Recognition of a bacterial DUF1508 domain-containing protein by a minibinder

A site made of a helix and its neighboring loops, with hydrocarbon, amide and charged groups side by side, poses a problem of balance. A partner must cover the nonpolar surface while compensating the polar groups that it deprives of water. A bacterial DUF1508 domain-containing protein presented such a site to a 71-residue minibinder. All structures and binding effects described here were computed, and would need to be confirmed by experiment.

Target sequence: MGKFTLFTGRNGQFYWNLKAANGETLCHSEGYTTKQNAKNGIEACKIYSQGANFTFLIGKDSQHYWNLKASNGQIVCQSEGYVSKQGAENGARSCRENAPNAPIVDLS

Starting binder sequence: MKLLEKFDGKKVIFILDFEKKIYTFNGKEISFETLEKYADSIFSPKYDDDVDPIREGSKTTLTVKREKKKQ

Computed backbone of the complex, before any changes:
Amino acid sequence: MGKFTLFTGRNGQFYWNLKAANGETLCHSEGYTTKQNAKNGIEACKIYSQGANFTFLIGKDSQHYWNLKASNGQIVCQSEGYVSKQGAENGARSCRENAPNAPIVDLS
Amino acid sequence: MKLLEKFDGKKVIFILDFEKKIYTFNGKEISFETLEKYADSIFSPKYDDDVDPIREGSKTTLTVKREKKKQ
């Protein structure tokens, strides 16, 4: 079973990521000024991952990424870089499969 | 009228079952598309919503309380 981890960065902001059962990080959030807003972001991820809300792109490093976006275009989370488009597609599918039932591990 | 403004100062309850694809808002079944519209409102930076999830098996009870002041 995958998990969300919620943690504090060096800048004092709150972050979360979603990890697959094997410990691989599937995606990570931007920083939030409050812990409650980070928790809200996790719940948004669970909802939006169940719809058609993944956008695929190629970064400057030539790696493949996906973003999970809200309906209004805001980025909920971003994937790691993948060497292939198929890898990014598999990662997005894993996010969809893991997010809705993943428990939150609060490390903040 | 915005989707959640009539609930200012009140709590609303979603029950979300992503495995069965059944979603309710205050006990009434809604579509996933309607759930997405509520999510756009709840997770907007315009409001300070207090969101409290409780998970039991495949179901999540999501309690949302909005603190927005009327203009």
């Amino acid at each position: 079973m995958g998990k969300f981890t919620l943690f504090t960065g060096r800048n004092g902001q709150f972050y979360w990521n979603l990890k697959a059962a094997n410990g691989e990080t599937l995606c990570h959030s931007e920083g939030y000024t409050t812990k409650q807003n980070a928790k809200n972001g996790i719940e948004a991820c669970k909802i939006y991952s169940q719809g058609a809300n993944f956008t695929f792109l190629i970064g400057k490093d030539s790696q493949h990424y996906w973003n999970l976006k809200a309906s209004n275009g805001q980025i909920v989370c971003q994937s790691e870089g993948y060497v292939s488009k198929q890898g990014a597609e598999n990662g997005a599918r894993s996010c969809r499969e893991n997010a809705p039932n993943a428990p939150i591990v609060d490390l903040s | 009228m915005k989707l959640l403004e009539k609930f200012d100062g009140k709590k609303v309850i979603f029950i979300l079952d992503f495995e069965k694809k059944i979603y309710t808002f205050n006990g009434k079944e809604i579509s996933f598309e309607t759930l997405e519209k509520y999510a756009d409102s709840i997770f907007s930076p315009k409001y300070d919503d207090d969101v409290d999830p409780i998970r039991e098996g495949s179901k999540t009870t999501l309690t949302v309380k909005r603190e927005k002041k009327k203009q």

Each mutation was made in the binder, and each mutant was compared with the best design so far.

1. V51I enlarged a strand 3 residue that lay against target N40 and made a backbone hydrogen bond to target Q36. The mutant was predicted to bind more tightly and was carried forward. I51 still met N40, though the Q36 bond was absent. Binder A39 and I42 gained contact with target A44, while other contacts lapsed. The larger side chain may have improved the seating of helix 1.

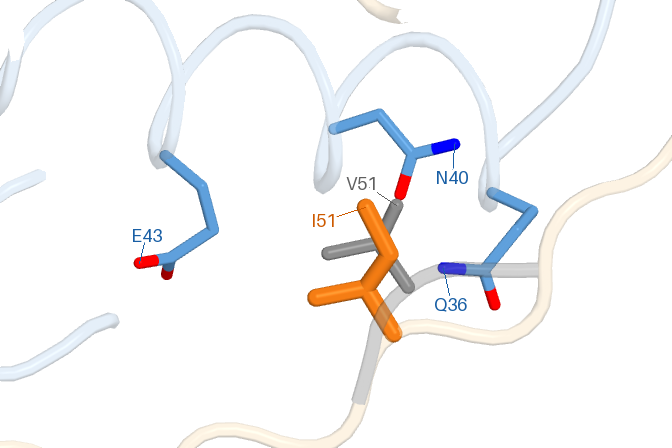
V51I beside target Q36, N40 and E43, with the old side chain gray, the new one orange and target residues blue. In every panel, a dashed line is a polar contact in that particular model; the text follows the consensus of the predictions, so the two can differ.

2. A39V added branching in helix 1, where alanine touched target A44, I47 and Y48. The mutation was predicted to be harmful and was dropped. Valine reached the same residues, but the backbone hydrogen bond to Y48 disappeared, as did target contacts of binder I42 and S44. The space was probably too tight.

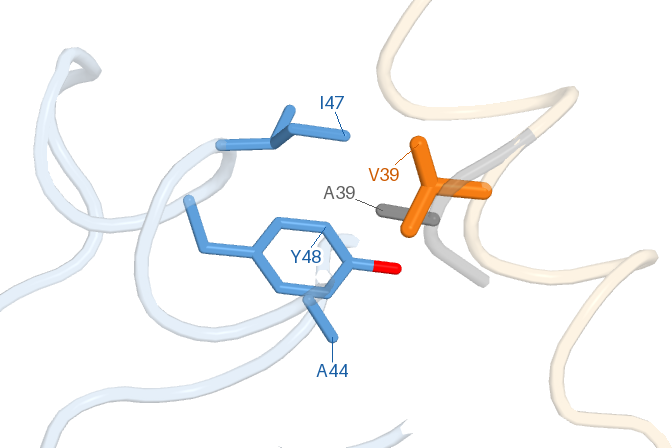
A39V with target A44, I47 and Y48.

3. F32I replaced a helix 1 ring that rested on target I47, Q50 and G51. By the model, this mutant was far less likely to bind, and F32 stayed. Isoleucine found no lasting contact with the target. Hydrophobicity alone apparently could not replace the reach and broad face of the ring.

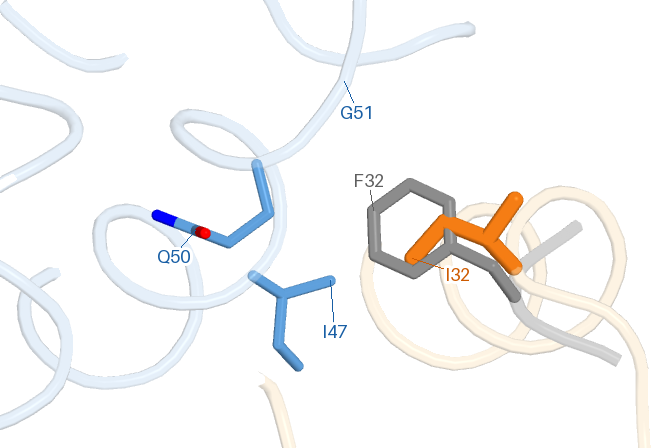
F32I with target I47, Q50 and G51.

4. L62K put a positive charge on strand 4, where leucine grazed target E43. Binding was predicted to be weaker, so leucine remained. Lysine formed no salt bridge or other persistent contact, and the binder adopted a different pose. A nearby opposite charge evidently did not ensure pairing.

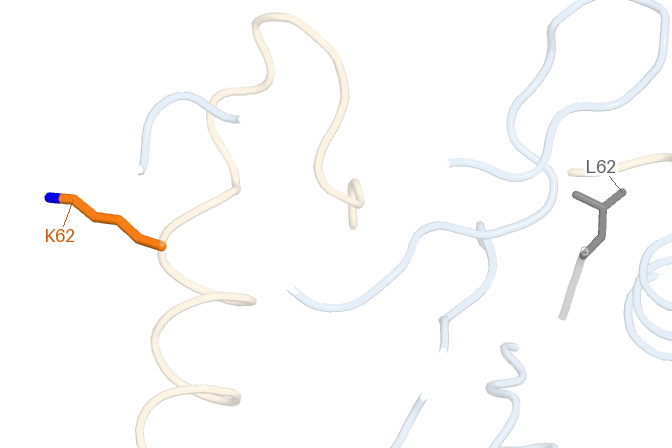
L62K, with the old binder laid onto the new pose and no target residue near enough to draw.

5. D49S removed a charge from a strand 3 residue that made a backbone hydrogen bond to target N40. Predicted to be advantageous, it joined V51I in the best design so far. Serine kept the bond. Binder F43 gained contact with target N40 and E43, and binder L16 with target I47, while binder I42 lost its packing. The benefit may have come indirectly from this resettling.

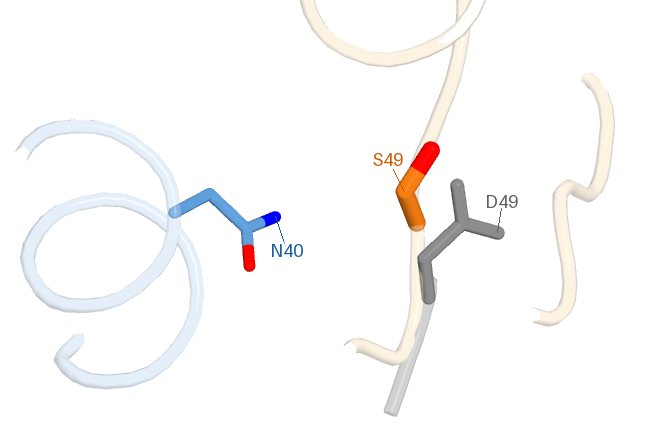
D49S with target N40.

6. E36F placed an aromatic ring in helix 1, where glutamate hydrogen-bonded to target N53. The mutant was inferior by the score and was set aside. The ring lay against target I47, Y48 and G51, but the N53 bond was gone and binder F32 lost touch with I47. The new packing seemingly competed with the old.

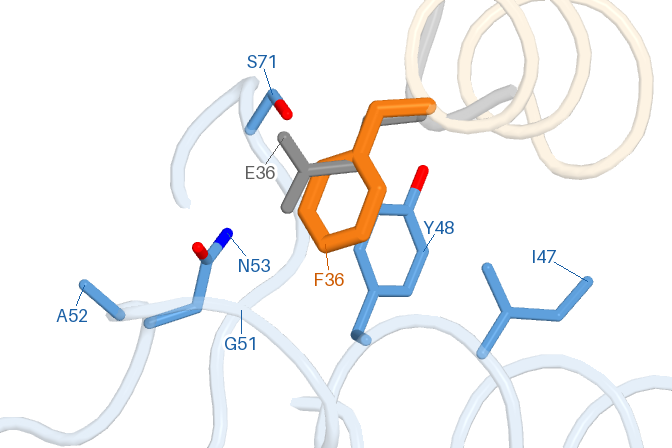
E36F with target I47, Y48, G51 and N53.

7. F43M substituted a flexible chain for the helix 1 ring that spanned target N40, E43, A44 and I47. The mutant was predicted to bind more weakly and was not kept. Methionine retained only A44, suggesting that a wide, rigid group was needed to cover adjacent turns of the target helix.

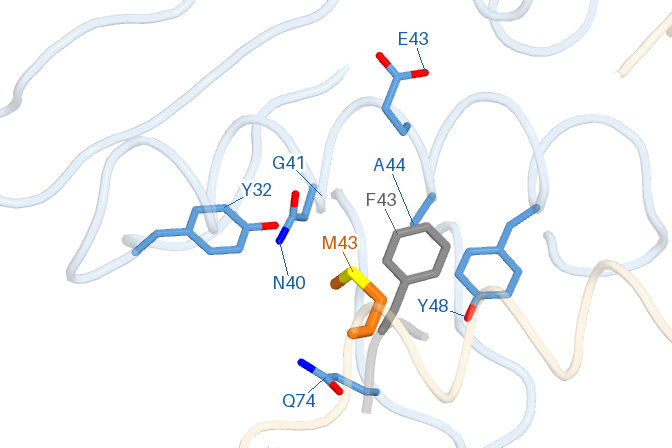
F43M with target N40, E43, A44 and surrounding residues.

8. A39V was tried again, now with S49 present and the alanine touching target I47 and Y48. It was predicted to be damaging, and alanine stayed. Valine added contact with target A44, but binder F43 slipped off target E43 and I47. In both backgrounds, extra bulk appeared to disturb neighbors in helix 1.

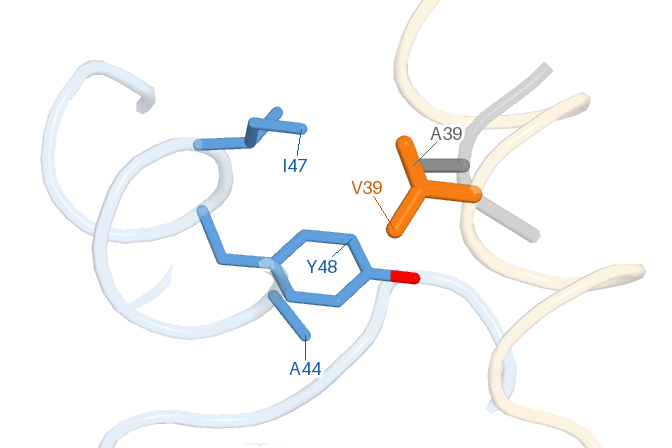
A39V in the S49 background, with target A44, I47 and Y48.

9. E36Q neutralized the helix 1 glutamate that bonded to target N53. The mutation was predicted to be harmless, but offered no gain and was not adopted. Glutamine preserved the bond and also touched target Y48. Together with E36F, this suggested that hydrogen bonding mattered more here than charge.

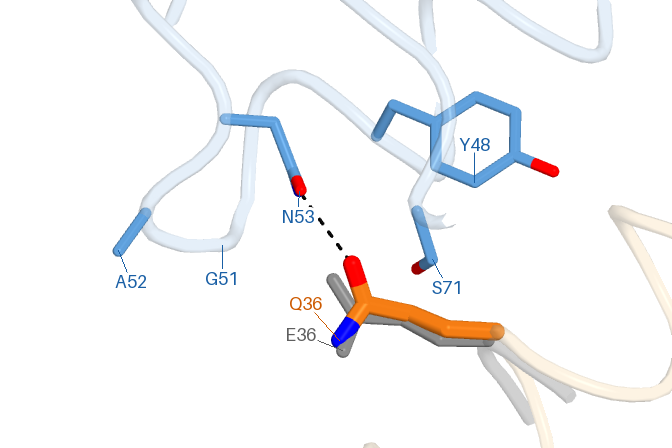
E36Q with target Y48, N53 and nearby residues.

10. F18T shrank a loop residue that covered target K46, I47, Q50 and P100. Predicted binding was about the same, and F18 was retained. Threonine still touched Q50 and P100 and hydrogen-bonded to target N101, while binder R55 formed a salt bridge with target E43. These polar gains may have offset the lost packing.

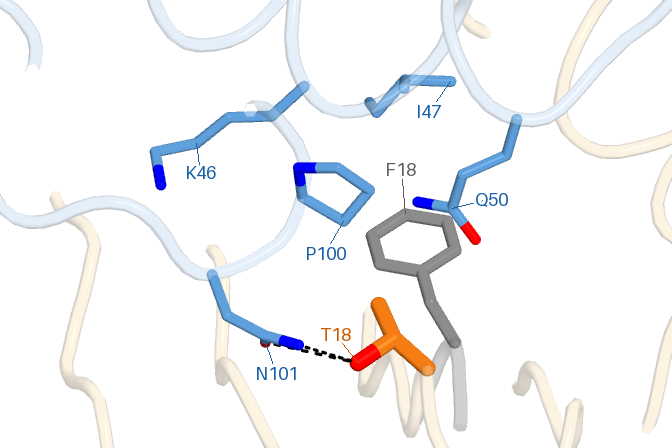
F18T with target K46, I47, Q50, P100 and N101.

11. P53K introduced lysine on strand 3, where proline sat against target E43. The model judged the mutant less likely to bind, and it was discarded. Lysine formed a salt bridge with E43 but also approached target K46. Repulsion between the lysines, or loss of proline's rigidity, may have outweighed the ion pair.

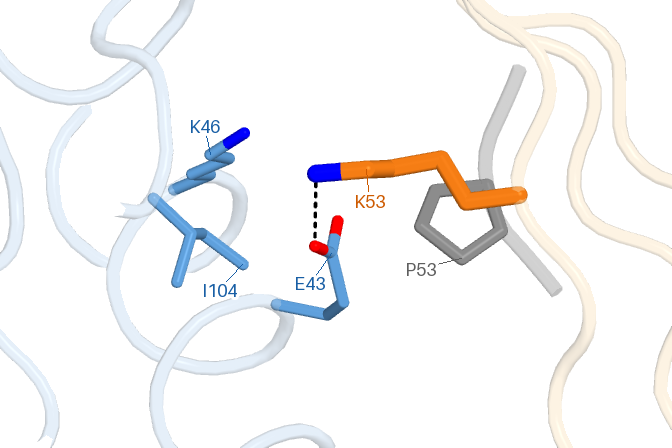
P53K with target E43, K46 and I104.

12. D40R reversed the charge of a helix 1 aspartate that hydrogen-bonded to target Y48 and S71, including the S71 backbone. The change was predicted to be harmful and was left out. Arginine touched target N72 and kept only the backbone bond to Y48. A long hydrogen-bond donor was probably a poor substitute for a short acceptor.

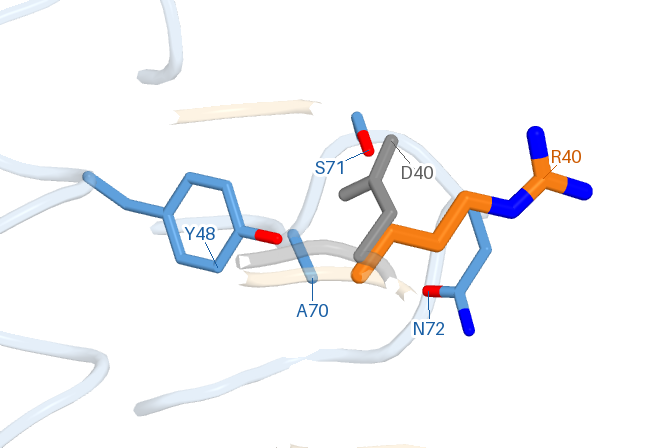
D40R with target Y48, A70, S71 and N72.

13. I51N exchanged the strand 3 isoleucine lying against target N40 for a polar residue. This mutant was predicted to bind much more weakly, so I51 remained. The binder shifted to another pose, in which asparagine merely brushed target E30. Given the results with valine and isoleucine, nonpolar bulk here likely helped to position the binder.

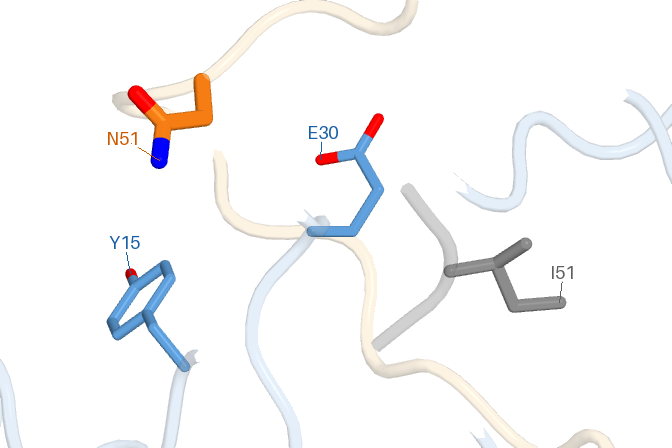
I51N with target Y15 and E30, the old binder laid onto the new pose.

14. D40L put a hydrocarbon side chain in place of the helix 1 carboxylate bonded to target Y48 and S71. By the score it was inferior, and aspartate was kept. Like arginine, leucine met target N72 and preserved the backbone bond to Y48, but lost the side-chain bonds. That shared loss was the likely cause in both mutants.

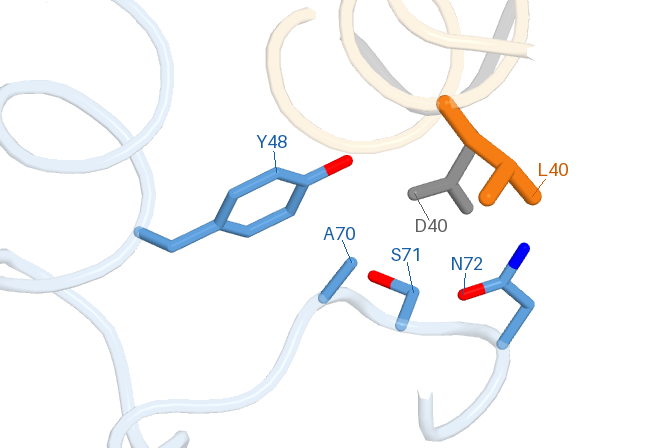
D40L with target Y48, A70, S71 and N72.

15. D50N neutralized a strand 3 residue that only skimmed target Q36. The mutation was predicted to be tolerated, with no clear benefit, and the best design so far stood. Asparagine remained just as peripheral, so this charge probably contributed little.

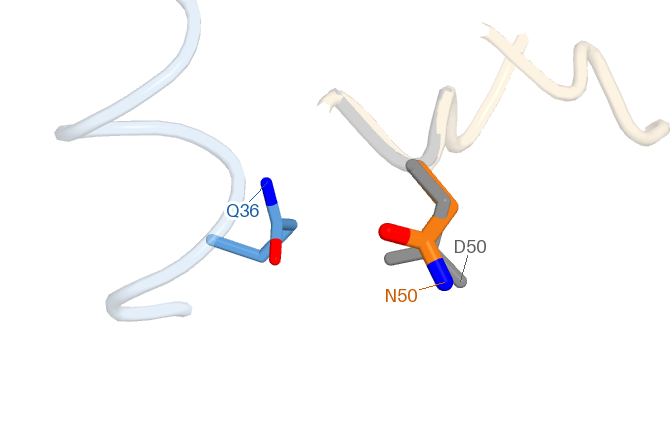
D50N with target Q36.

16. V12M lengthened a strand 1 side chain that had no regular contact with the target. The mutant was superior by the score and was adopted. Methionine did not engage the target either, so the contacts left this gain unexplained.

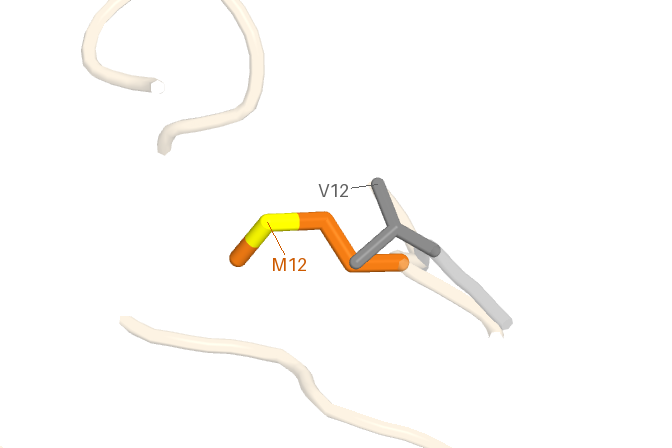
V12M, with no target residue near enough to draw.

The best design overall combined V12M, D49S and V51I. It was predicted to bind far more tightly than the starting design, and its interface was modelled with confidence.

Final binder sequence: MKLLEKFDGKKMIFILDFEKKIYTFNGKEISFETLEKYADSIFSPKYDSDIDPIREGSKTTLTVKREKKKQ

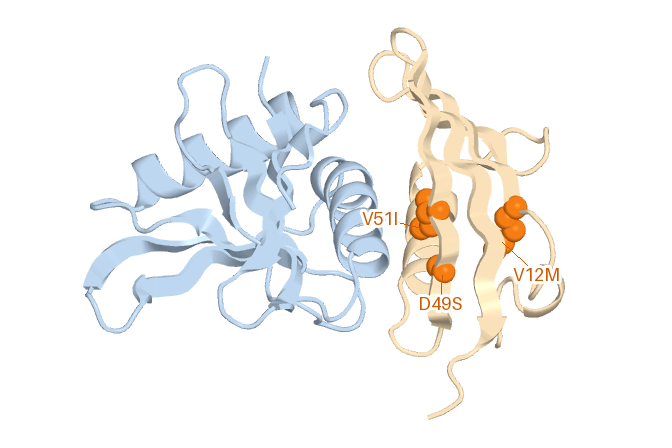
The final complex, with the target pale blue, the binder pale orange and the side chains from V12M, D49S and V51I as orange spheres.

The predictions favored a binder that covered the target helix from N40 to Y48, and the adjoining Q50 and G51, with well-fitted nonpolar groups. In the binder, this meant phenylalanines at 32 and 43, a small alanine at 39 and isoleucine at 51, with L16 and L35 also meeting target I47. At the polar margin, they favored aspartate at 40 for target Y48 and S71, and glutamate or glutamine at 36 for target N53. Serine at 49 and methionine at 12 were preferred for less evident reasons, while positions 18 and 50 tolerated the alternatives tried. The predictions argued against crowding position 39, removing either helix 1 phenylalanine, placing asparagine at 51 or lysine at 53 or 62, and trading the hydrogen bonds at 36 or 40 for added bulk.